Scientist: The target is 2-iminobutanoate/2-iminopropanoate deaminase from Buchnera aphidicola: MKNIKSSNKEIKIYGPYAPYIKSGNLLYISGQIPIDNKNKFIPKNISEQTCLSLKNIKNILNINNLCMKHIIKTTIFTTKLEQLKEINLSYSNFFKKYTNLYPTRSCVGVLNLPKNVLIEIEVIASYK

The starting nanobody, numbered sequentially like the target, is: EVQLVESGGGLVQAGGSLRLSCVASGITMSKDVLAWYRQPPGNERDWVATIDGDKPSYADSVKGRFTVSRDNAKNTLYLQMNSLEPEDTATYYCWDIDEAIWGQGTLVTVSS

Modelled complex:
């Protein structure tokens, strides 16, 4: 596991990928699973997982001098598409803290996700 | 500067009640997903209750005995614990999941 430091924060990666790449005016952020890296903790329910994945995304945005309002696209992968209402509640409550506008979004059901999490979220953000 | 502070723990006889509080400073919890966890002596943290918006959820072991609530005006999360049993003995932590911040914990000891 390699750590990438910026502004005294660490981003942990668990495989052969970059946590983010800046290209032109866009920031591509790798999918974030809902892990609390400080305590090595993954919550069990979908509401907590949605919130924590978005918090991990927010940390990466902040390292890159962006915030949630700069997200232009989210993609949600979930093993629990039948719980979309719970996902939407947590997602909307998180975004409303930072912006009045939602990014574009895809949400898809998948069979499995890394570390047996229920949700993984990737984003594209823009400096403009 | 940002912290969550639990209080209300202590020693209580089995069958008794306690109310735990978790007060936030440096952040506003009003829209956050909030949770209570507990860590029994020598064990890992176990989920107790979560509140998301106005929707509470509970671990099976505490359903009907514990109630989670929040007071947004006081920036405070509560856990009302009734009919306490010795197995409820643990350090109780609050967790603001949106901010990924844990409190320091408050010890609850339930004696027989």
């Amino acid at each position: 596991m390699k750590n990438i430091k910026s502004s005294n924060k660490e981003i942990k990666i668990y495989g052969p990928y970059a946590p983010y790449i800046k290209s032109g005016n866009l920031l591509y952020i790798s999918g974030q699973i809902p892990i609390d890296n400080k305590n090595k903790f993954i919550p069990k329910n979908i509401s907590e997982q949605t919130c924590l994945s978005l918090k991990n995304i927010k940390n990466i945005l902040n390292i890159n001098n962006l915030c949630m309002k700069h997200i232009i696209k989210t993609t949600i992968f979930t093993t629990k598409l039948e719980q979309l209402k719970e996902i939407n509640l947590s997602y909307s409550n998180f975004f409303k803290k930072y912006t009045n506008l939602y990014p574009t979004r895809s949400c898809v059901g998948v069979l499995n996700l890394p570390k047996n999490v229920l949700i993984e979220i990737e984003v594209i953000a823009s400096y403009k | 500067e940002v912290q969550l502070v639990e209080s209300g723990g202590g020693l209580v006889q089995a069958g008794g009640s306690l109310r735990l509080s978790c007060v936030a400073s440096g952040i506003t919890m009003s829209k956050d997903v909030l949770a209570w966890y507990r860590q029994p002596p020598g064990n890992e943290r176990d989920w107790v209750a979560t509140i998301d918006g106005d929707k509470p959820s509970y671990a099976d072991s505490v359903k009907g005995r514990f109630t989670v609530s929040r007071d947004n005006a006081k920036n405070t999360l509560y856990l009302q614990m009734n009919s306490l049993e010795p197995e409820d003995t643990a350090t109780y932590y609050c967790w603001d999941i949106d901010e990924a911040i844990w409190g320091q914990g408050t010890l609850v000891t339930v004696s027989s």

Colleague: The structures are computed rather than measured, so every effect on binding is a prediction.

Scientist: With the starting design as the reference, what does W to F at position 95, in CDR3, do?

Colleague: It is predicted to destabilize the complex. The binder's W95 rests against target F41, P43 and L52, whereas the variant has no reliable docked arrangement. Phenylalanine is still aromatic, but may be too small to span that hydrophobic patch.

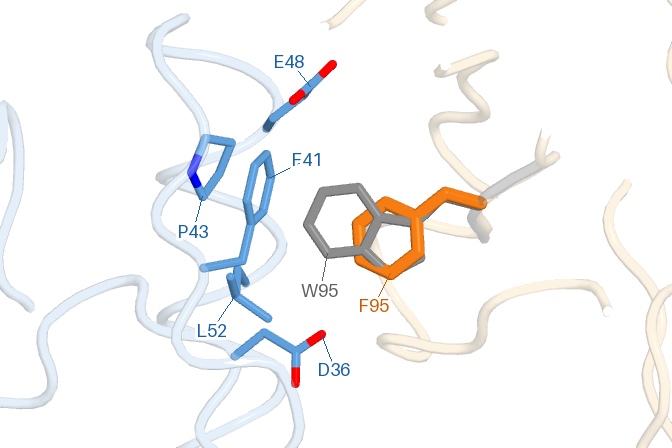
W to F at position 95, overlaid on the reference pose near target F41, P43 and L52, with the old side chain gray, the new one orange and target residues blue. These views use one predicted model apiece and draw its polar contacts as dashes; the text goes by what most predictions agree on, which may be fewer bonds.

Scientist: And W to H at the same position?

Colleague: That variant is predicted to bind more weakly, and its placement is also uncertain. Histidine keeps a ring nitrogen but is smaller and more polar, which again suggests that the patch favors tryptophan's broad surface. W95 stays.

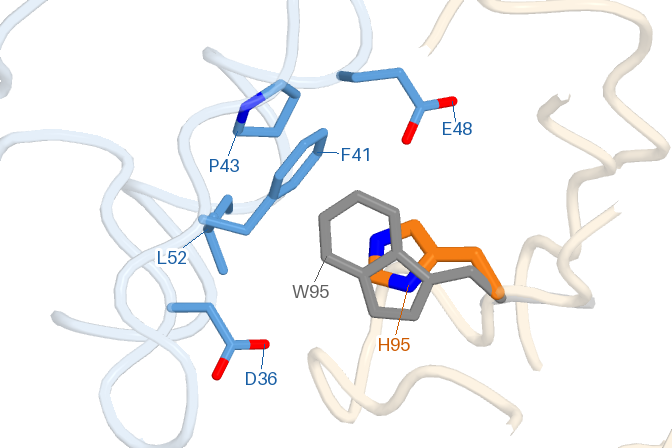
W to H at position 95, with target F41, P43 and L52.

Scientist: What about combining D to E at position 32, T to Y at 50 and A to F at 100?

Colleague: Together they are expected to reduce affinity. In the reference, binder D32 in CDR1 forms a salt bridge with target K97, T50 in CDR2 hydrogen-bonds to target E48, and A100 in CDR3 sits against target K55. The variant cannot be placed confidently. The new rings might crowd the interface, but no edit can be singled out.

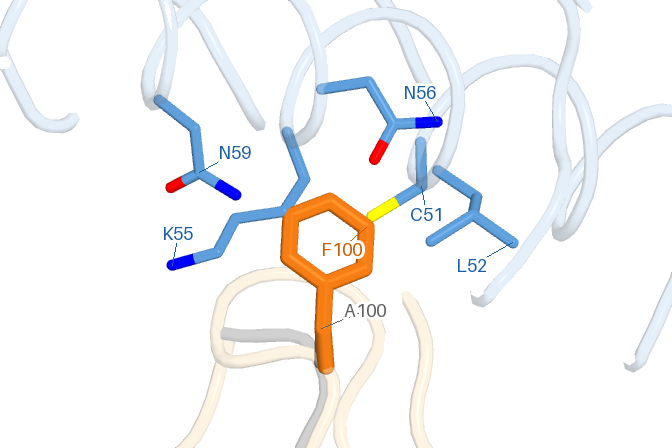
A to F at position 100, overlaid on the reference pose near target L52, K55 and N56.

Scientist: Suppose D to E at position 32 comes with D to S at 52 and W to V at 95.

Colleague: Weaker binding is predicted, with no dependable pose. The binder's D52, in CDR2, hydrogen-bonds to target S47 and S90 in the reference. Losing the large ring at 95 could explain the result, given the earlier variants, though the other edits may contribute. The starting design remains the reference.

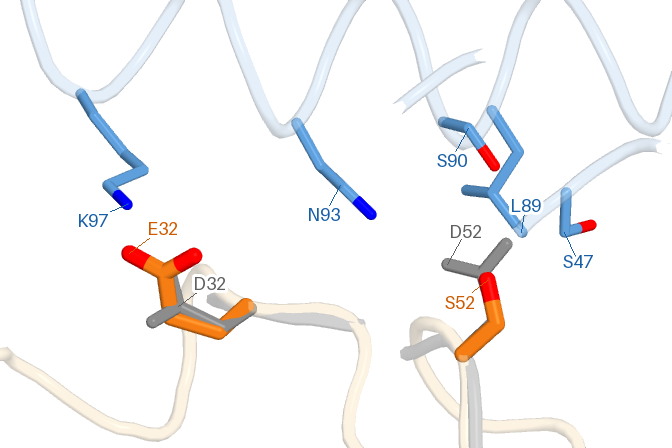
D to S at position 52 and D to E at 32, overlaid on the reference pose near target S47, S90 and K97.

Scientist: How does K to I at position 55 of the binder's CDR2 fare?

Colleague: Predicted affinity is essentially unchanged. The lysine's salt bridge to target E86 goes, and isoleucine only grazes target L89. That charge pair seems to add little, perhaps because water competes for it. The reference keeps lysine.

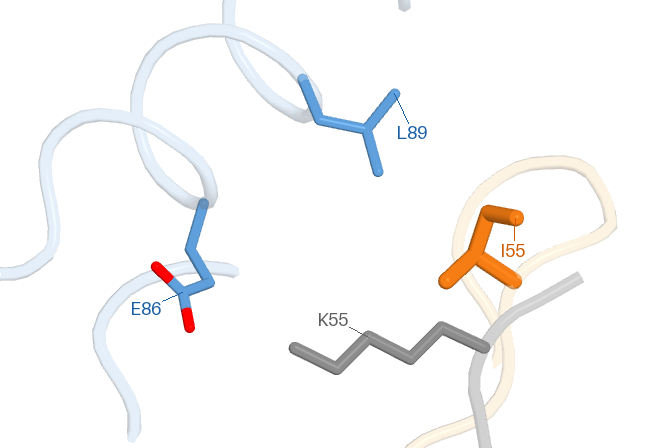
K to I at position 55, with target E86 and L89.

Scientist: What happens with I to V at position 97, in CDR3?

Colleague: This edit is predicted to stabilize the complex, and the variant becomes the reference. Valine packs against target E48, C51 and L52, as isoleucine does. Elsewhere, the backbone of binder K31 gains a hydrogen bond to target K97, and framework residues Y37 and W47 reach target K44. Binder W95 loses target P43 and L52, and binder D98 loses target F94. The shorter side chain may let the nanobody settle differently, but these mixed changes give no clear explanation.

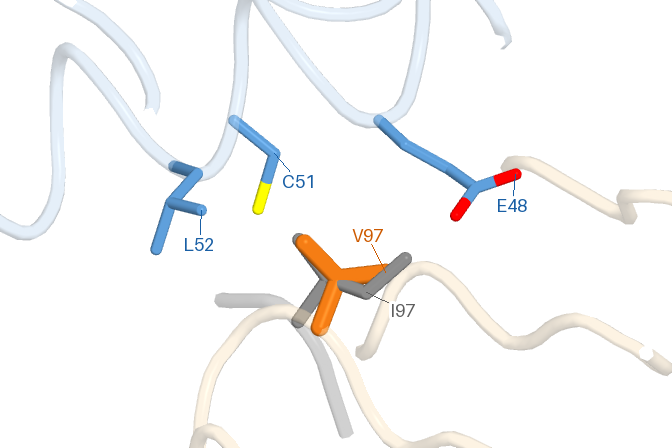
I to V at position 97, with target E48, C51 and L52.

Scientist: What about A to K at position 35, in CDR1?

Colleague: It is expected to reduce affinity sharply. The binder's alanine just brushes target E48, so a lysine might seem well placed for a salt bridge, yet no convincing pose emerges. There is probably too little room for a long, charged side chain.

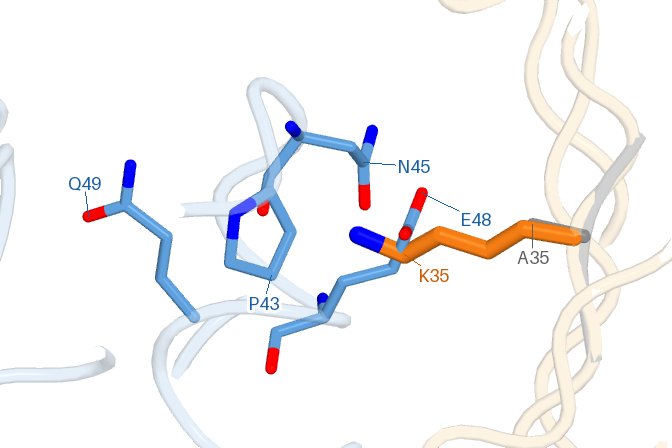
A to K at position 35, overlaid on the reference pose near target P43, N45 and E48.

Scientist: And K to W at position 31, also in CDR1?

Colleague: Much weaker binding is predicted. Binder K31 lies against target K97 and hydrogen-bonds to it through the backbone. Tryptophan could in principle keep a backbone bond, but the variant's docking is unresolved, so its rigid bulk may disturb the loop's fit.

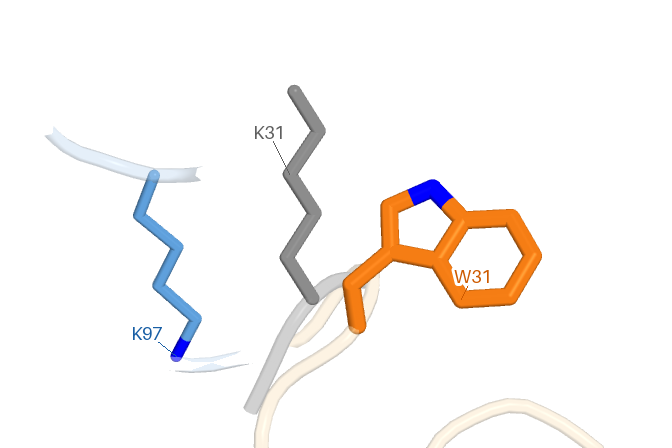
K to W at position 31, overlaid on the reference pose beside target K97.

Scientist: What does A to H at position 100 do?

Colleague: It is predicted to destabilize the complex severely. The binder's A100 makes only glancing contact with target D36 and K55, and the histidine variant has no trustworthy pose. A ring may not fit here, so the reference keeps alanine.

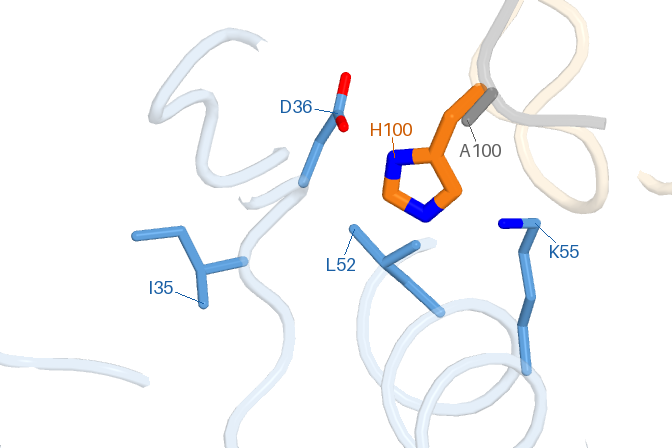
A to H at position 100, overlaid on the reference pose near target D36, L52 and K55.

Scientist: How about D to V at position 52?

Colleague: The variant is predicted to bind much more tightly and becomes the reference. The binder's aspartate hydrogen-bonds to target S90 and N93, while valine packs against target L89 and N93. Burying a charge is costly, so a compact hydrophobic group plausibly suits this helical surface better. Binder A100 and the backbone of D98 also engage target K55, although hydrogen bonds from binder K31 to target K97 and from binder W95 to target E48 disappear.

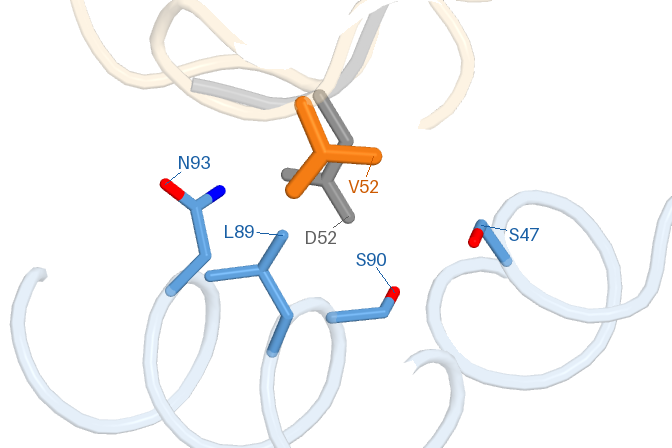
D to V at position 52, with target L89, S90 and N93.

Scientist: What comes of V to M at position 33, in CDR1?

Colleague: A large drop in affinity is expected. The binder's valine packs on target C51, and methionine extends to target S47 and E48 as well. However, binder D32 loses its salt bridge to target K97, and binder W47 loses target N45 and E48. Those losses may outweigh the gains, which include a salt bridge from binder E99 to target K55. The edit is not kept.

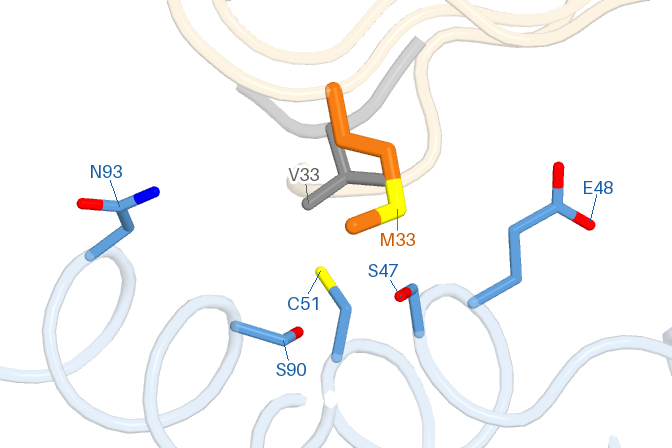
V to M at position 33, with target S47, E48 and C51.

Scientist: What if V to M at position 33 comes with G to D at 53 and D to T at 98?

Colleague: That combination is expected to enhance affinity, and the new reference carries all three edits. Binder M33 now reaches target S90 as well as S47, E48 and C51. In CDR2, where glycine only skims target N93, D53 hydrogen-bonds to it and packs against it and L89. In CDR3, T98 packs on target F94, giving up the aspartate's salt bridge to target K97 and backbone bond to target K55. Neighboring binder E99 now pairs with those lysines. Methionine's value evidently depends on its surroundings, though the effects of 53 and 98 cannot be separated.

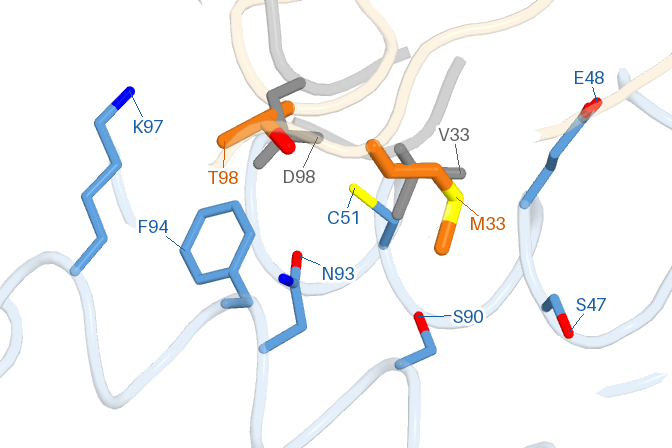
D to T at position 98 and V to M at 33, with target S47, C51, S90, F94 and K97.

Scientist: How do W to I at position 95, E to Q at 99 and A to E at 100 fare together?

Colleague: They are predicted to destabilize the complex greatly. Binder I95 makes no lasting target contact, and neutral Q99 cannot keep the salt bridges to target K55 and K97. Binder E100 pairs with target K55 but sits near the like charge of target D36. Any of these could hurt, and new framework bonds to target K44 apparently do not compensate.

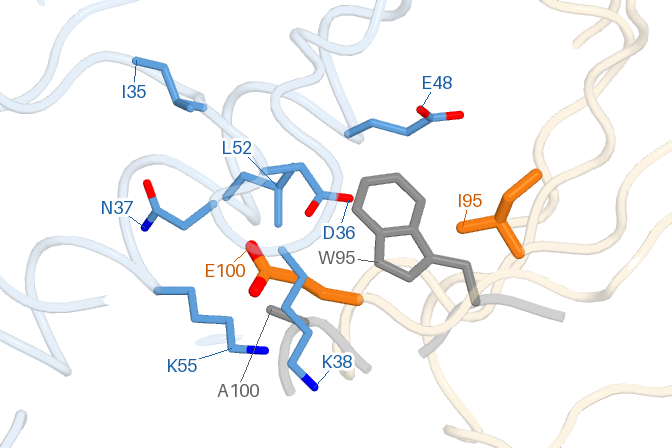
A to E at position 100 and W to I at 95, with target D36, K38, L52 and K55.

Scientist: And K to N at position 31, M to A at 33 and D to G at 53?

Colleague: This variant is predicted to bind more weakly. The backbone of binder K31 hydrogen-bonds to target N93 in the reference, whereas N31 makes only light contact. Binder A33 hardly reaches target C51, and G53 gives up the aspartate's packing and its bond to target N93. Thinner coverage of the helices is a plausible shared cause.

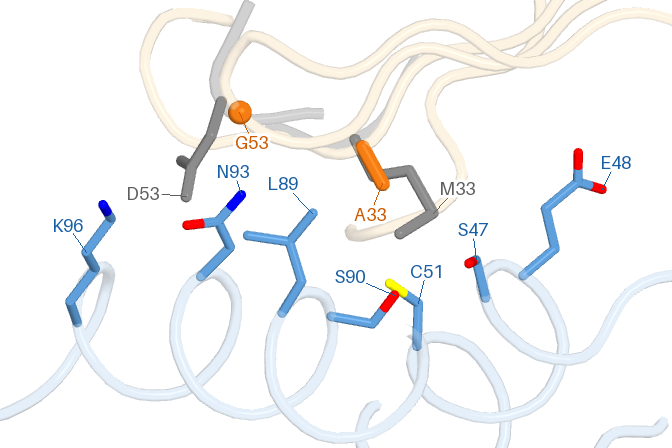
M to A at position 33 and D to G at 53, with target S47, C51, L89 and N93.

Scientist: What about K to V at position 31, D to S at 53 and E to Q at 99?

Colleague: Affinity is expected to fall steeply. Binder S53 still hydrogen-bonds to target N93 but lacks the aspartate's packing, and V31 loses the backbone bond to that residue. Binder Q99 again gives up the salt bridges to target K55 and K97. Both variants with Q99 fare poorly, which hints that the charge matters without isolating it.

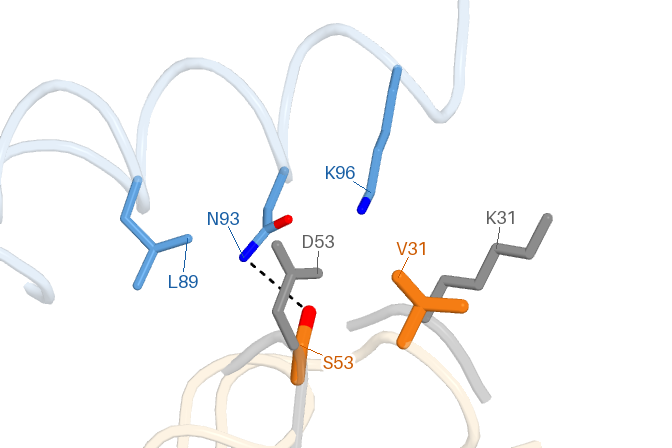
D to S at position 53 and K to V at 31, with target L89, N93 and K96.

Scientist: Suppose the edits are T to A at position 50, V to Y at 97 and T to S at 98.

Colleague: Far weaker binding is predicted, and the pose is uncertain. Alanine lacks the hydroxyl that binder T50 offers target E48. Tyrosine may overfill the space binder V97 occupies against target E48 and C51, and serine has less surface than binder T98 to offer target F94. Their individual effects are unknown.

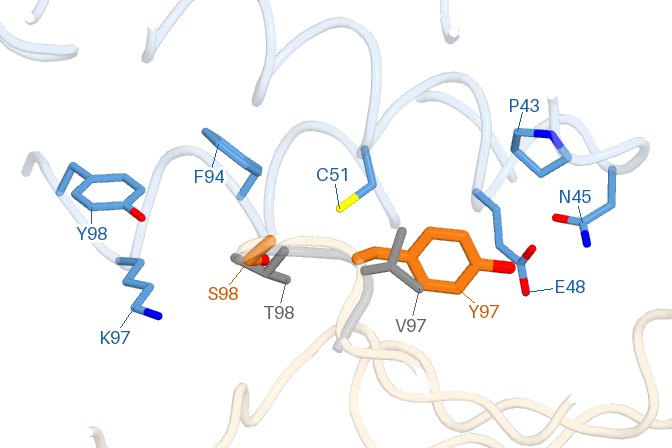
V to Y at position 97 and T to S at 98, overlaid on the reference pose near target E48, C51 and F94.

Scientist: What does M to I at position 33 do?

Colleague: It is expected to reduce affinity. Isoleucine keeps target C51 and S90 and adds N93, but loses S47 and E48. Binder V52 also loses its packing on target N93, as does binder D53 on target L89. In this setting, a branched side chain may fit less easily than flexible methionine, which stays.

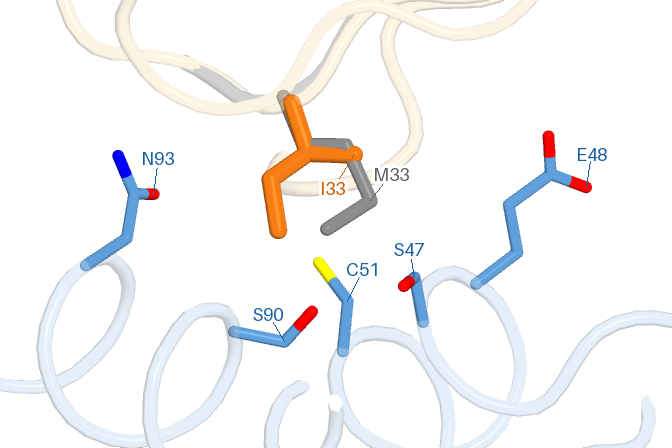
M to I at position 33, with target S47, E48, C51, S90 and N93.

Scientist: And V to Q at position 52, D to Y at 53 and T to E at 98?

Colleague: The set is predicted to destabilize the complex substantially. Binder Q52 only skims the surface that valine packs against, and Y53 lies on target N93 and K96 without the aspartate's hydrogen bond. Binder E98 keeps target F94, hydrogen-bonds to target Y98 and forms salt bridges with target K58 and K97, but binder E99 loses K97. The new polar contacts may not repay the looser CDR2 fit, though no edit is isolated.

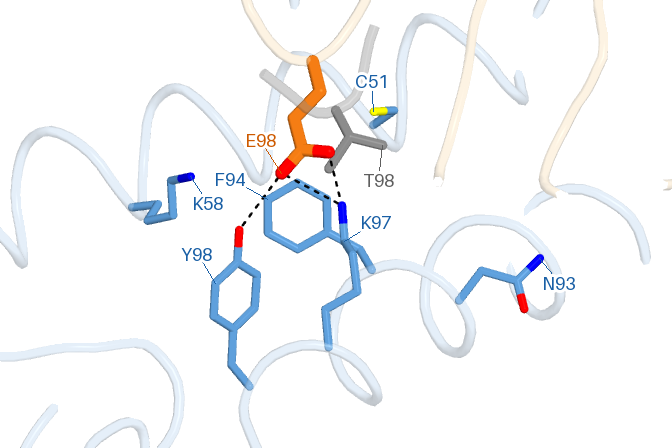
T to E at position 98, with target K58, F94, K97 and Y98.

Scientist: Which design is best overall?

Colleague: It is the reference carrying V to M at 33, D to V at 52, G to D at 53, I to V at 97 and D to T at 98. It has a confidently modeled interface and is predicted to bind much more tightly than the start.

Its sequence is: EVQLVESGGGLVQAGGSLRLSCVASGITMSKDMLAWYRQPPGNERDWVATIVDDKPSYADSVKGRFTVSRDNAKNTLYLQMNSLEPEDTATYYCWDVTEAIWGQGTLVTVSS

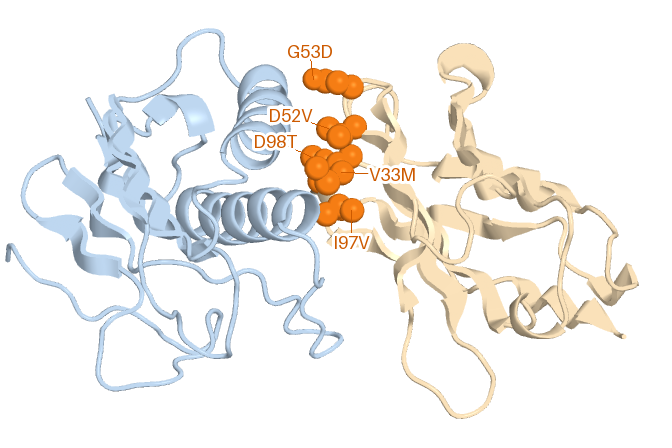
The whole final complex, with the target pale blue, the binder pale orange and side chains that differ from the start as orange spheres.

Scientist: So what does this target want from a binder?

Colleague: The predictions favor close nonpolar packing supported by polar contacts. On the binder, that means tryptophan at 95 against target F41, P43 and L52, valine at 97 against target E48 and C51, and valine at 52 against target L89 and N93. Methionine at 33 is favored in the company of D53, which bonds to target N93, and T98, which packs on target F94.

The favored design also pairs binder D32 with target K97, and binder E99 with target K55 and K97. Binder Y37, W47 and T50 hydrogen-bond to target E48, while framework W102 meets target D36 and F41. These roles rest on modeled contacts and, for some, on combined edits, so they are less certain.

The predictions argue against shrinking binder W95, restoring the charge at 52, putting tryptophan at 31, or enlarging the alanines at 35 and 100. Extra contacts alone do not ensure tighter predicted binding, because a side chain that reaches farther can cost its neighbors their own.